Designing a helical minibinder against CecR

The site on CecR, a transcriptional regulator from Enterobacteriaceae, posed a problem of mixed chemistry. Its largely helical surface interspersed leucines, valines and other nonpolar side chains with amides, a histidine and charged groups. A binder had to cover the greasy parts without stranding the polar ones away from water. All structures and outcomes described here are unverified predictions from a model, not measurements.

Target sequence: AQPQPDRAAIRELILRACKNMIKLLTQDDTVNLSKFISREQLSPTAAYHLVHEQVISPLHSHLTRLIAAWTGCDANDTRMILHTHALIGEILAFRLGKETILLRTGWTAFDEEKTELINQGLSQRSL

Starting design: MKKKKKRKKKALRIAAELVKKMLKFFEDELASFEAVSEHYNEEFKEQEKSLKKHIKILKKLLKILEEEIEEE

The two are predicted to dock like this:
Amino acid sequence: AQPQPDRAAIRELILRACKNMIKLLTQDDTVNLSKFISREQLSPTAAYHLVHEQVISPLHSHLTRLIAAWTGCDANDTRMILHTHALIGEILAFRLGKETILLRTGWTAFDEEKTELINQGLSQRSL
Amino acid sequence: MKKKKKRKKKALRIAAELVKKMLKFFEDELASFEAVSEHYNEEFKEQEKSLKKHIKILKKLLKILEEEIEEE
């Protein structure tokens, strides 16, 4: 028999990955990292290509394999890659627009409960 | 020290911080996969092996970056 992965387990893995990424990107000590990544997206250098190969691409590929398993598609399908890219973009918006969200919500910081609320919204939109 | 060399050392520190954060992310992902291992097929096992392999690569990369920073 060729058992298929449990869809609930796949969904849980995706939600945990997104939660971990939200926590990673909203940490206070990521200012210099965010500036570097943003600058490299506009004018890529050889340094960005190394970061892409060893960090960005493996992260992107990992999430794409989960999304593809969830949707029942090939992980190399461009639509799955684009879906993953959009999901990462939603998460990055909370880093890049952090001050705006804090002011609009009245939150003083992103804690565990707020991270879960963000993740719930991502799940509703992307899964 | 020339300005270009100071910029290179700053870039190395930023790269090391990125690798540290991504190593933590992938370690958390591996823990998540191990928590559900009883429910998955060969594709999940291959993705888990890929995570383990990449964690080893990032640990080696981090060590190299930290040594380069200290040698300057």

The 72-residue binder presented two helices to the site. Each trial made one change to the current lead, which at first was this starting design.

Trial 1. Predicted affinity after changing Asp28 to Glu stood level with that of the current lead. The aspartate, in the binder's first helix, had only grazed target Asn20, whereas the longer glutamate hydrogen-bonded to it. Such a bond may gain little over the bonds both groups already make with water. Asp28 was retained.

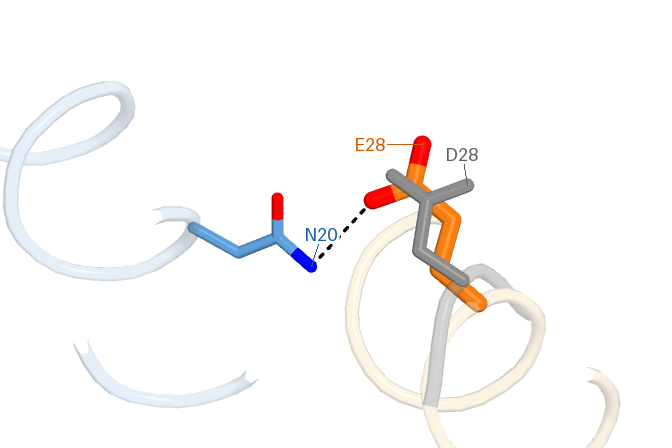
Asp28 to Glu beside target Asn20, with the old side chain gray, the new one orange and target residues blue, as in all the close-ups. Only one of the repeated predictions is pictured each time, with dashes for its possible hydrogen bonds; the text follows the consensus of the predictions, so the two can differ.

Trial 2. With Arg7 changed to Lys, modelled binding held steady. The arginine, early in the first helix, had lain near the similarly charged target Arg39, while the lysine made no persistent contact with CecR. Any repulsion there was probably minor, and the lead kept Arg7.

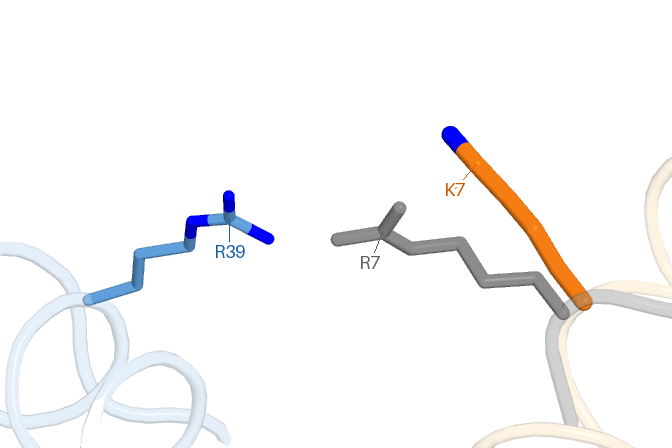
Arg7 to Lys, with target Arg39.

Trial 3. Modeling suggested that, on changing Glu29 to Tyr, the binder lost affinity. Both side chains, projecting from the first helix, lay against target Ala17 and His62 and hydrogen-bonded to the histidine. The tyrosine bonded to the backbone of target Leu13 instead of Ala17. With so much preserved, the lost negative charge or the ring's bulk may have been responsible. The change was dropped.

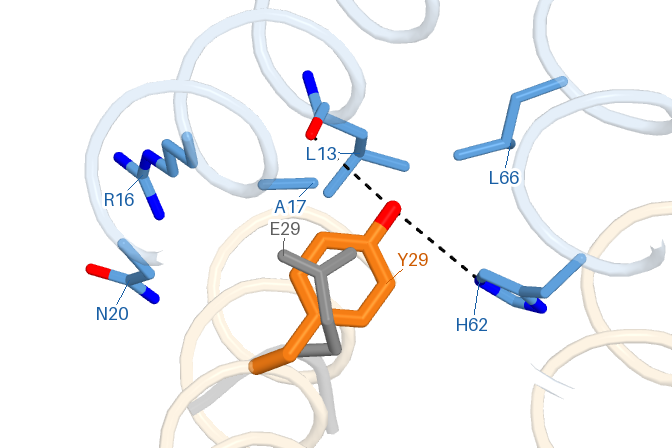
Glu29 to Tyr among target Leu13, Arg16, Ala17, Asn20, His62 and Leu66.

Trial 4. With Tyr in place of Phe44, the binder plausibly bound less well in the model. The phenylalanine, in the second helix, had nestled among target Pro5, Ile10 and Leu13, but the tyrosine kept only Leu13. I would infer that this nonpolar cluster had no good place for a hydroxyl. Phe44 stayed.

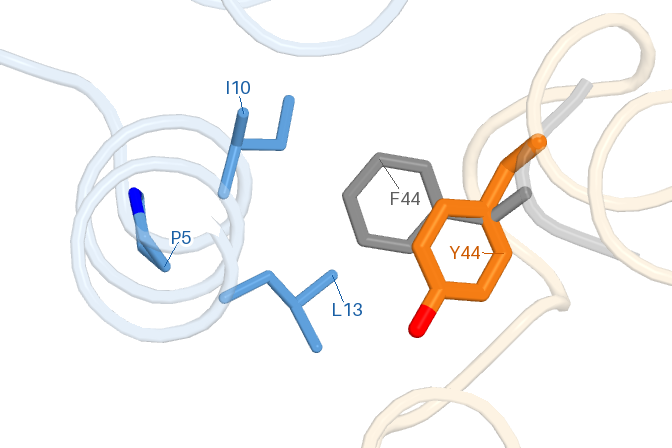
Phe44 to Tyr, with target Pro5, Ile10 and Leu13.

Trial 5. Computed affinity after changing Phe25 to Trp rose above that of the current lead. The phenylalanine had sat in the first helix against target Ala17, Asn20, Met21 and Leu59. Tryptophan kept these neighbours, reached target Leu63 and hydrogen-bonded to the backbone of Ala17, although binder Glu29 lost its packing against that alanine. The larger indole probably filled the space better while offering an NH donor that phenylalanine lacks. This became the current lead.

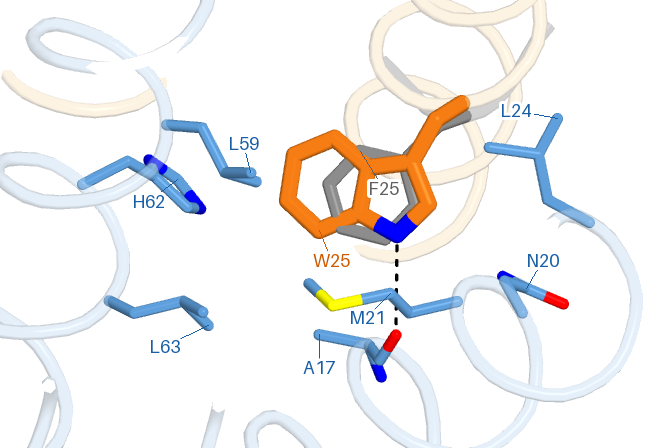
Phe25 to Trp among target Ala17, Asn20, Met21, Leu24, Leu59, His62 and Leu63.

Trial 6. With Ile14 changed to Thr, predicted binding was essentially unaltered. The smaller, more polar residue still met target Leu33 and Phe36 from the first helix, suggesting that isoleucine's full bulk was unnecessary. Distant shifts, including a new salt bridge from binder Glu46 to target Arg65, brought no net benefit. Ile14 was kept.

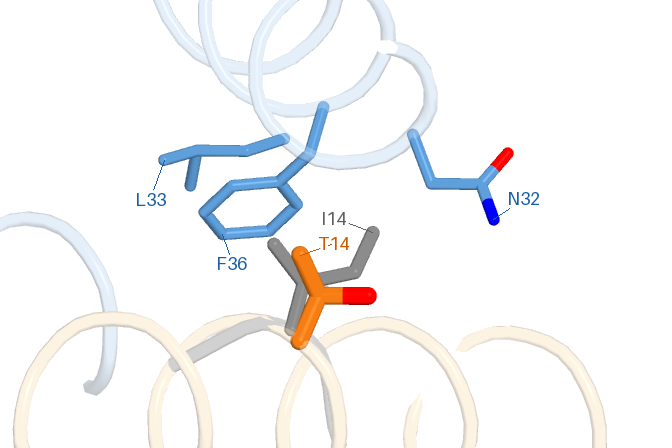
Ile14 to Thr, with target Asn32, Leu33 and Phe36.

Trial 7. The model suggested that the binder retained its affinity on changing Ser32 to Asn. The serine, in the first helix, had just brushed target Leu13 and Arg16, and asparagine rested more fully against the arginine. Leaning on a long, flexible side chain was apparently worth little, and Ser32 remained.

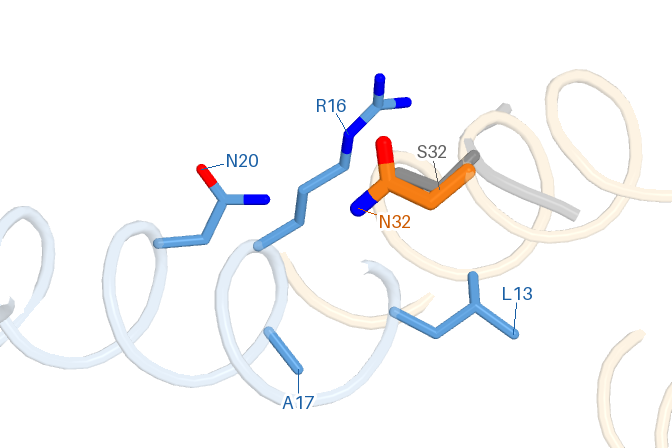
Ser32 to Asn near target Leu13, Arg16, Ala17 and Asn20.

Trial 8. Changing Leu51 to Gln gave a binder expected to hold the target less well. Either residue lay against target His62 from the second helix, and the only contact lost was a remote one, between binder Asn41 and target Gln4. The contacts therefore explained little. Leucine may have offered the histidine ring a better nonpolar surface, and it was retained.

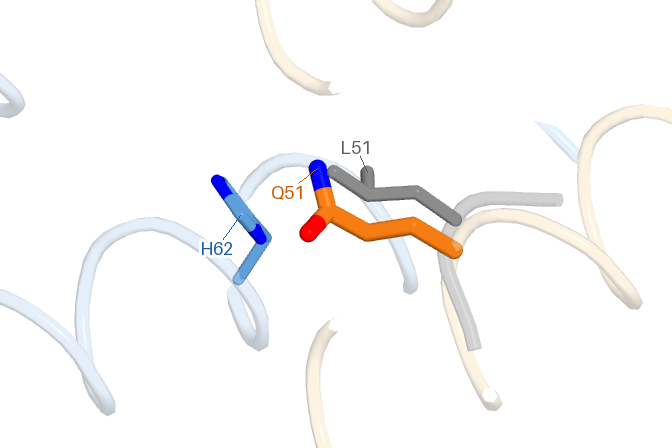
Leu51 to Gln beside target His62.

Trial 9. Predicted affinity after changing Leu18 to Ile exceeded that of the current lead. In the first helix, leucine had touched target Leu33 and Val51, whereas isoleucine touched Leu33 and Phe36. Nearby, binder Ile14 moved from target Leu33 to Asn32, and binder Met22 picked up target Leu24. Since the two residues are isomers, the gain probably came from shape, with the earlier branch point letting this nonpolar patch fit together better. Ile18 was carried forward alongside Trp25.

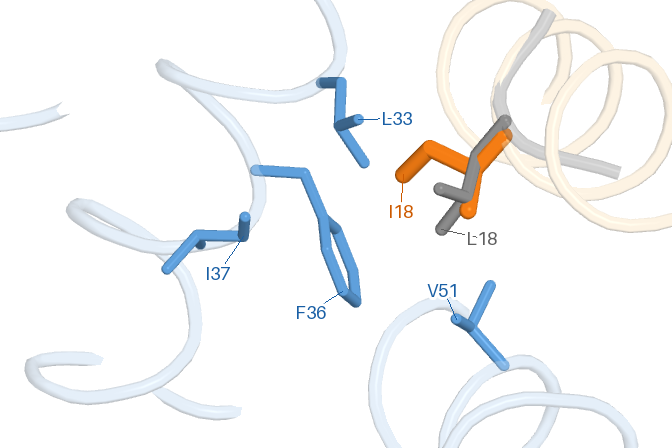
Leu18 to Ile, with target Leu33, Phe36, Ile37 and Val51.

Trial 10. With His54 changed to Arg in the second helix, modelled binding improved. The histidine had rested against target Gln54 and Pro58 and hydrogen-bonded to the glutamine's backbone. Arginine kept the backbone bond and the proline contact, and bonded to the glutamine's side chain as well. Its reach and multiple donors probably suited this polar spot. Elsewhere, binder Trp25 gained contact with target His62 and binder Leu58 with target Val55, while binder Lys21 lost its salt bridge to target Asp29. Arg54 joined the lead.

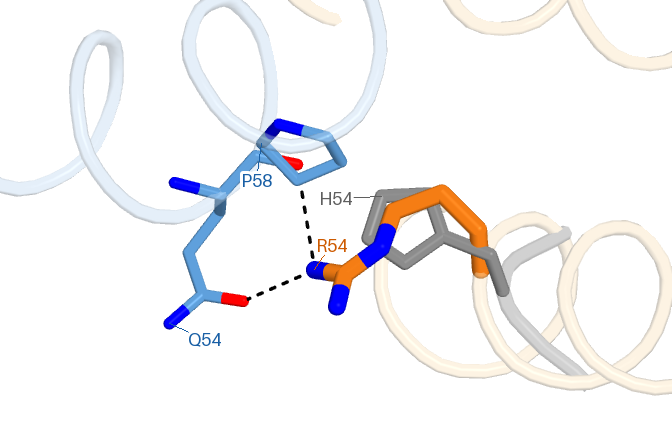
Binder His54 to Arg, with target Gln54 and Pro58.

Trial 11. Modeling indicated that, on changing Lys45 to Gln, the binder kept its affinity. The lysine, in the second helix, had no lasting partner on CecR, and the glutamine merely skimmed target Gln2. The position seemed too peripheral to matter much, and the change was not adopted.

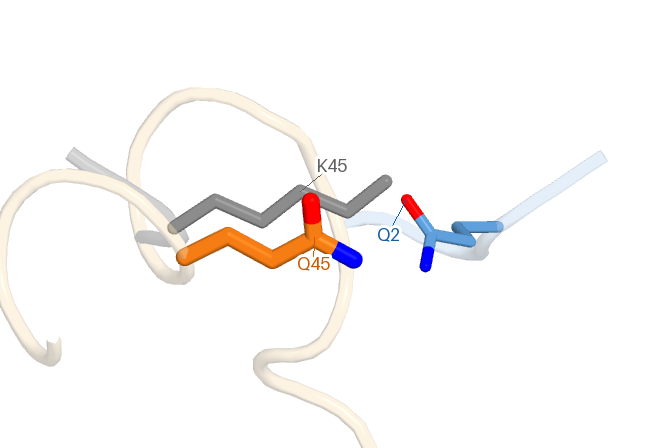
Lys45 to Gln near target Gln2.

Trial 12. With Met in place of Gln47, the modelled binder plausibly bound just as well. From the second helix, glutamine had hydrogen-bonded to the backbone and side chain of target His62 while lying against it and Arg65. Methionine gave up the bonds but kept the packing and extended it to target Leu66. Nonpolar contact may have compensated for the polar loss. Gln47 stayed.

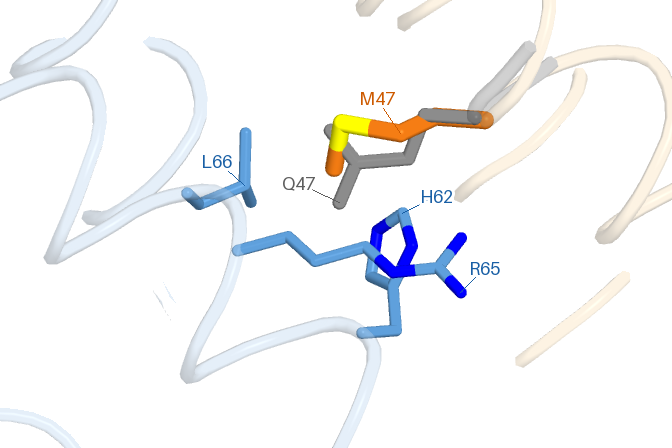
Gln47 to Met, with target His62, Arg65 and Leu66.

Trial 13. Computed affinity after changing Glu43 to Asp matched that of the current lead. The glutamate, near the start of the second helix, had made only glancing contact with target Arg65, so the shorter acid gave up little by losing it. Binder Phe44 also slipped off target Leu13 without evident cost. Glu43 was kept.

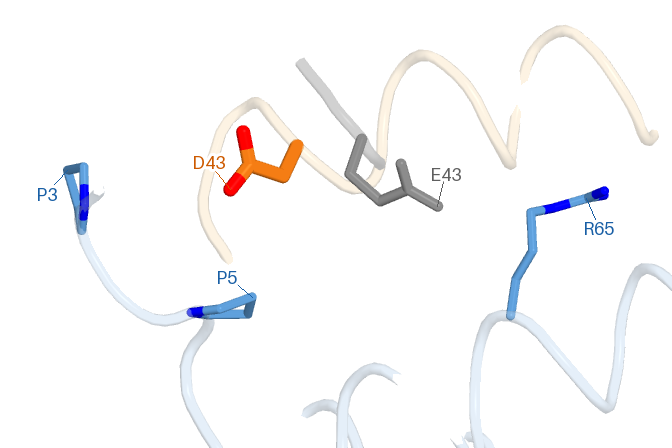
Glu43 to Asp near target Pro3, Pro5 and Arg65.

Trial 14. With Leu58 changed to Val, predicted binding stayed about the same. Leucine had spanned target Gln54 and Val55 from the second helix, while valine reached only Val55. Binder Leu61 also lost touch with that glutamine, suggesting that nonpolar contact with it counted for little. The lead kept Leu58.

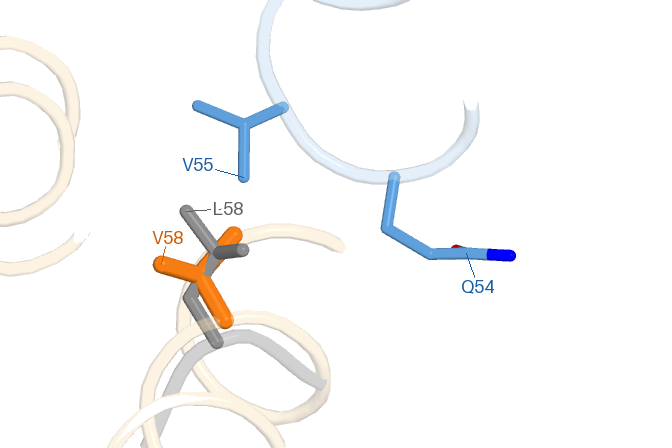
Leu58 to Val, with target Gln54 and Val55.

Trial 15. The model suggested that affinity was preserved on changing Phe26 to Tyr. The phenylalanine, in the first helix, had covered target Pro58 and Leu59. Tyrosine lost the proline but hydrogen-bonded to the backbone at target Val55 and Leu59. Unlike at binder position 44, the hydroxyl found partners, which may have offset the lost packing. Phe26 remained.

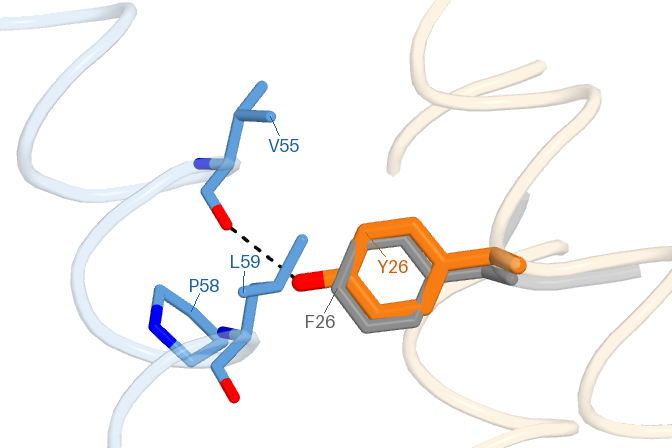
Phe26 to Tyr, with target Val55, Pro58 and Leu59.

Trial 16. Returning Trp25 to Phe left a binder expected to bind more weakly. The smaller ring still met target Asn20, Met21 and Leu59, but lost Ala17, including the backbone hydrogen bond, along with His62 and Leu63. Binder Glu17 also lost its bond to target Asn32. The indole thus appeared to matter even with Ile18 and Arg54 present in the binder, and it was retained.

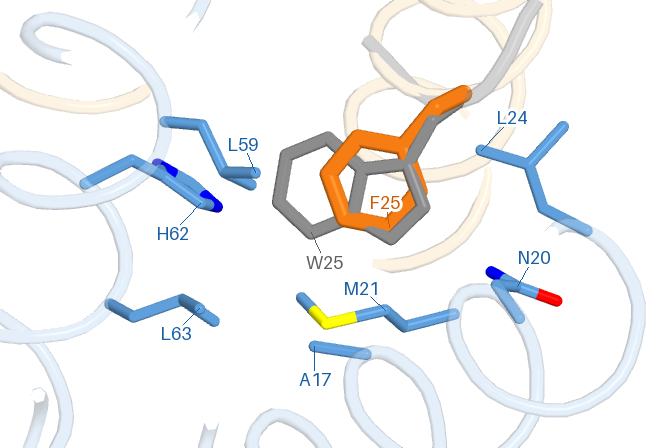
Trp25 to Phe among target Ala17, Asn20, Met21, Leu24, Leu59, His62 and Leu63.

Trial 17. Predicted affinity after changing Asp28 to Asn was on a par with that of the current lead. The amide, like the acid, only grazed target Asn20. Taken with the earlier glutamate, this suggested that neither charge nor length mattered much here. Asp28 stayed.

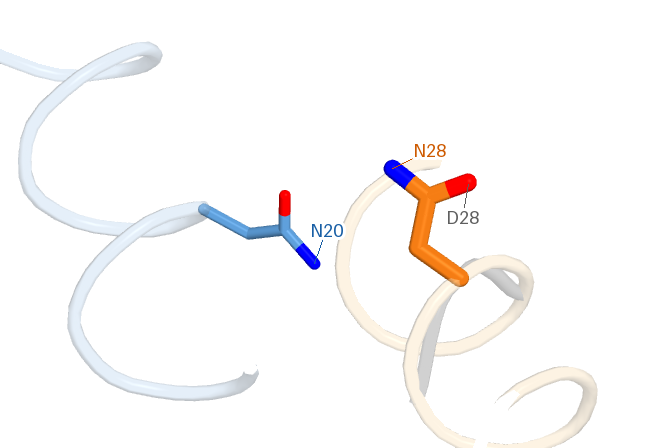
Asp28 to Asn beside target Asn20.

Trial 18. With Glu29 changed to Val, modelled binding weakened. Valine touched target Ala17 and His62 but could not hydrogen-bond to the histidine, and binder Gln47 lost its bond to the His62 backbone. Tyrosine had kept a bond to that histidine and still fared worse, so hydrogen bonding alone could not account for both results. Both replacements removed a flexible carboxylate, which may have been the best partner for this ring. Glu29 was kept.

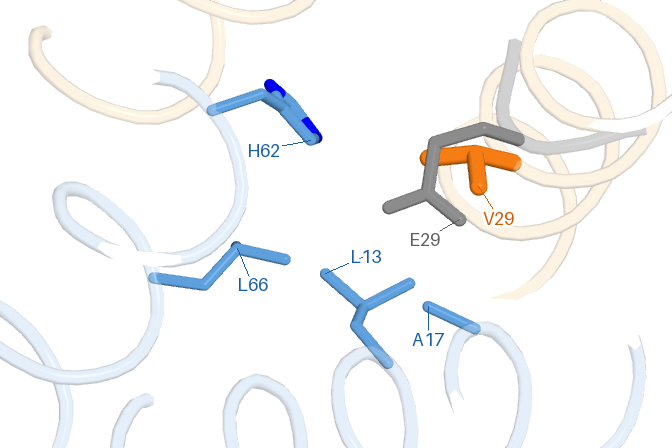
Glu29 to Val among target Leu13, Ala17, His62 and Leu66.

Trial 19. Modeling suggested that the binder's affinity was unaffected by changing Ser32 to Ile. Serine by now rested against target Arg16, and isoleucine did the same, while neighbouring binder Phe33 lost contact with target Leu13. As with asparagine, extra bulk here seemed to offer nothing, and the change was set aside.

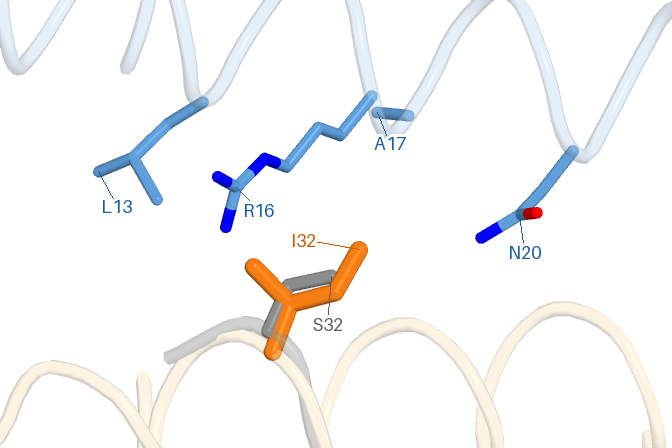
Ser32 to Ile near target Leu13, Arg16, Ala17 and Asn20.

The best design overall combined Phe25 to Trp, Leu18 to Ile and His54 to Arg. It was predicted to bind far better than the starting design, with a confidently modelled interface.

Final design: MKKKKKRKKKALRIAAEIVKKMLKWFEDELASFEAVSEHYNEEFKEQEKSLKKRIKILKKLLKILEEEIEEE

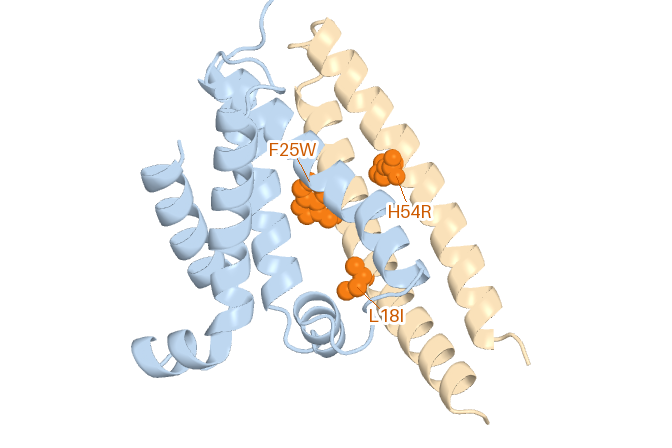
The final complex, with the target pale blue, the binder pale orange and the side chains that differ from the start shown as orange spheres.

The predictions favored a binder anchored by well-fitted nonpolar side chains. Binder position 25 wanted tryptophan, reaching target Met21, Leu59 and Leu63 while bonding to the Ala17 backbone. Position 18 preferred isoleucine, which in the final model met target Leu33, Phe36 and Val51, and position 44 preferred phenylalanine against target Pro5, Ile10 and Leu13. Around target His62, the favored pairing was glutamate at binder position 29 and leucine at 51. At position 54, the long donor arginine suited target Gln54. Binder Met22 and Phe33 also lay against the nonpolar surface, but were never varied.

The predictions argued against shrinking the ring at binder position 25, replacing the acid at 29 with tyrosine or valine, or adding polarity at 44 or 51. The substitutions tried at 7, 14, 26, 28, 32, 43, 45, 47 and 58 were tolerated without benefit, even where they added hydrogen bonds. An extra polar contact was most promising when the side chain also kept its hold on the target's nonpolar surface.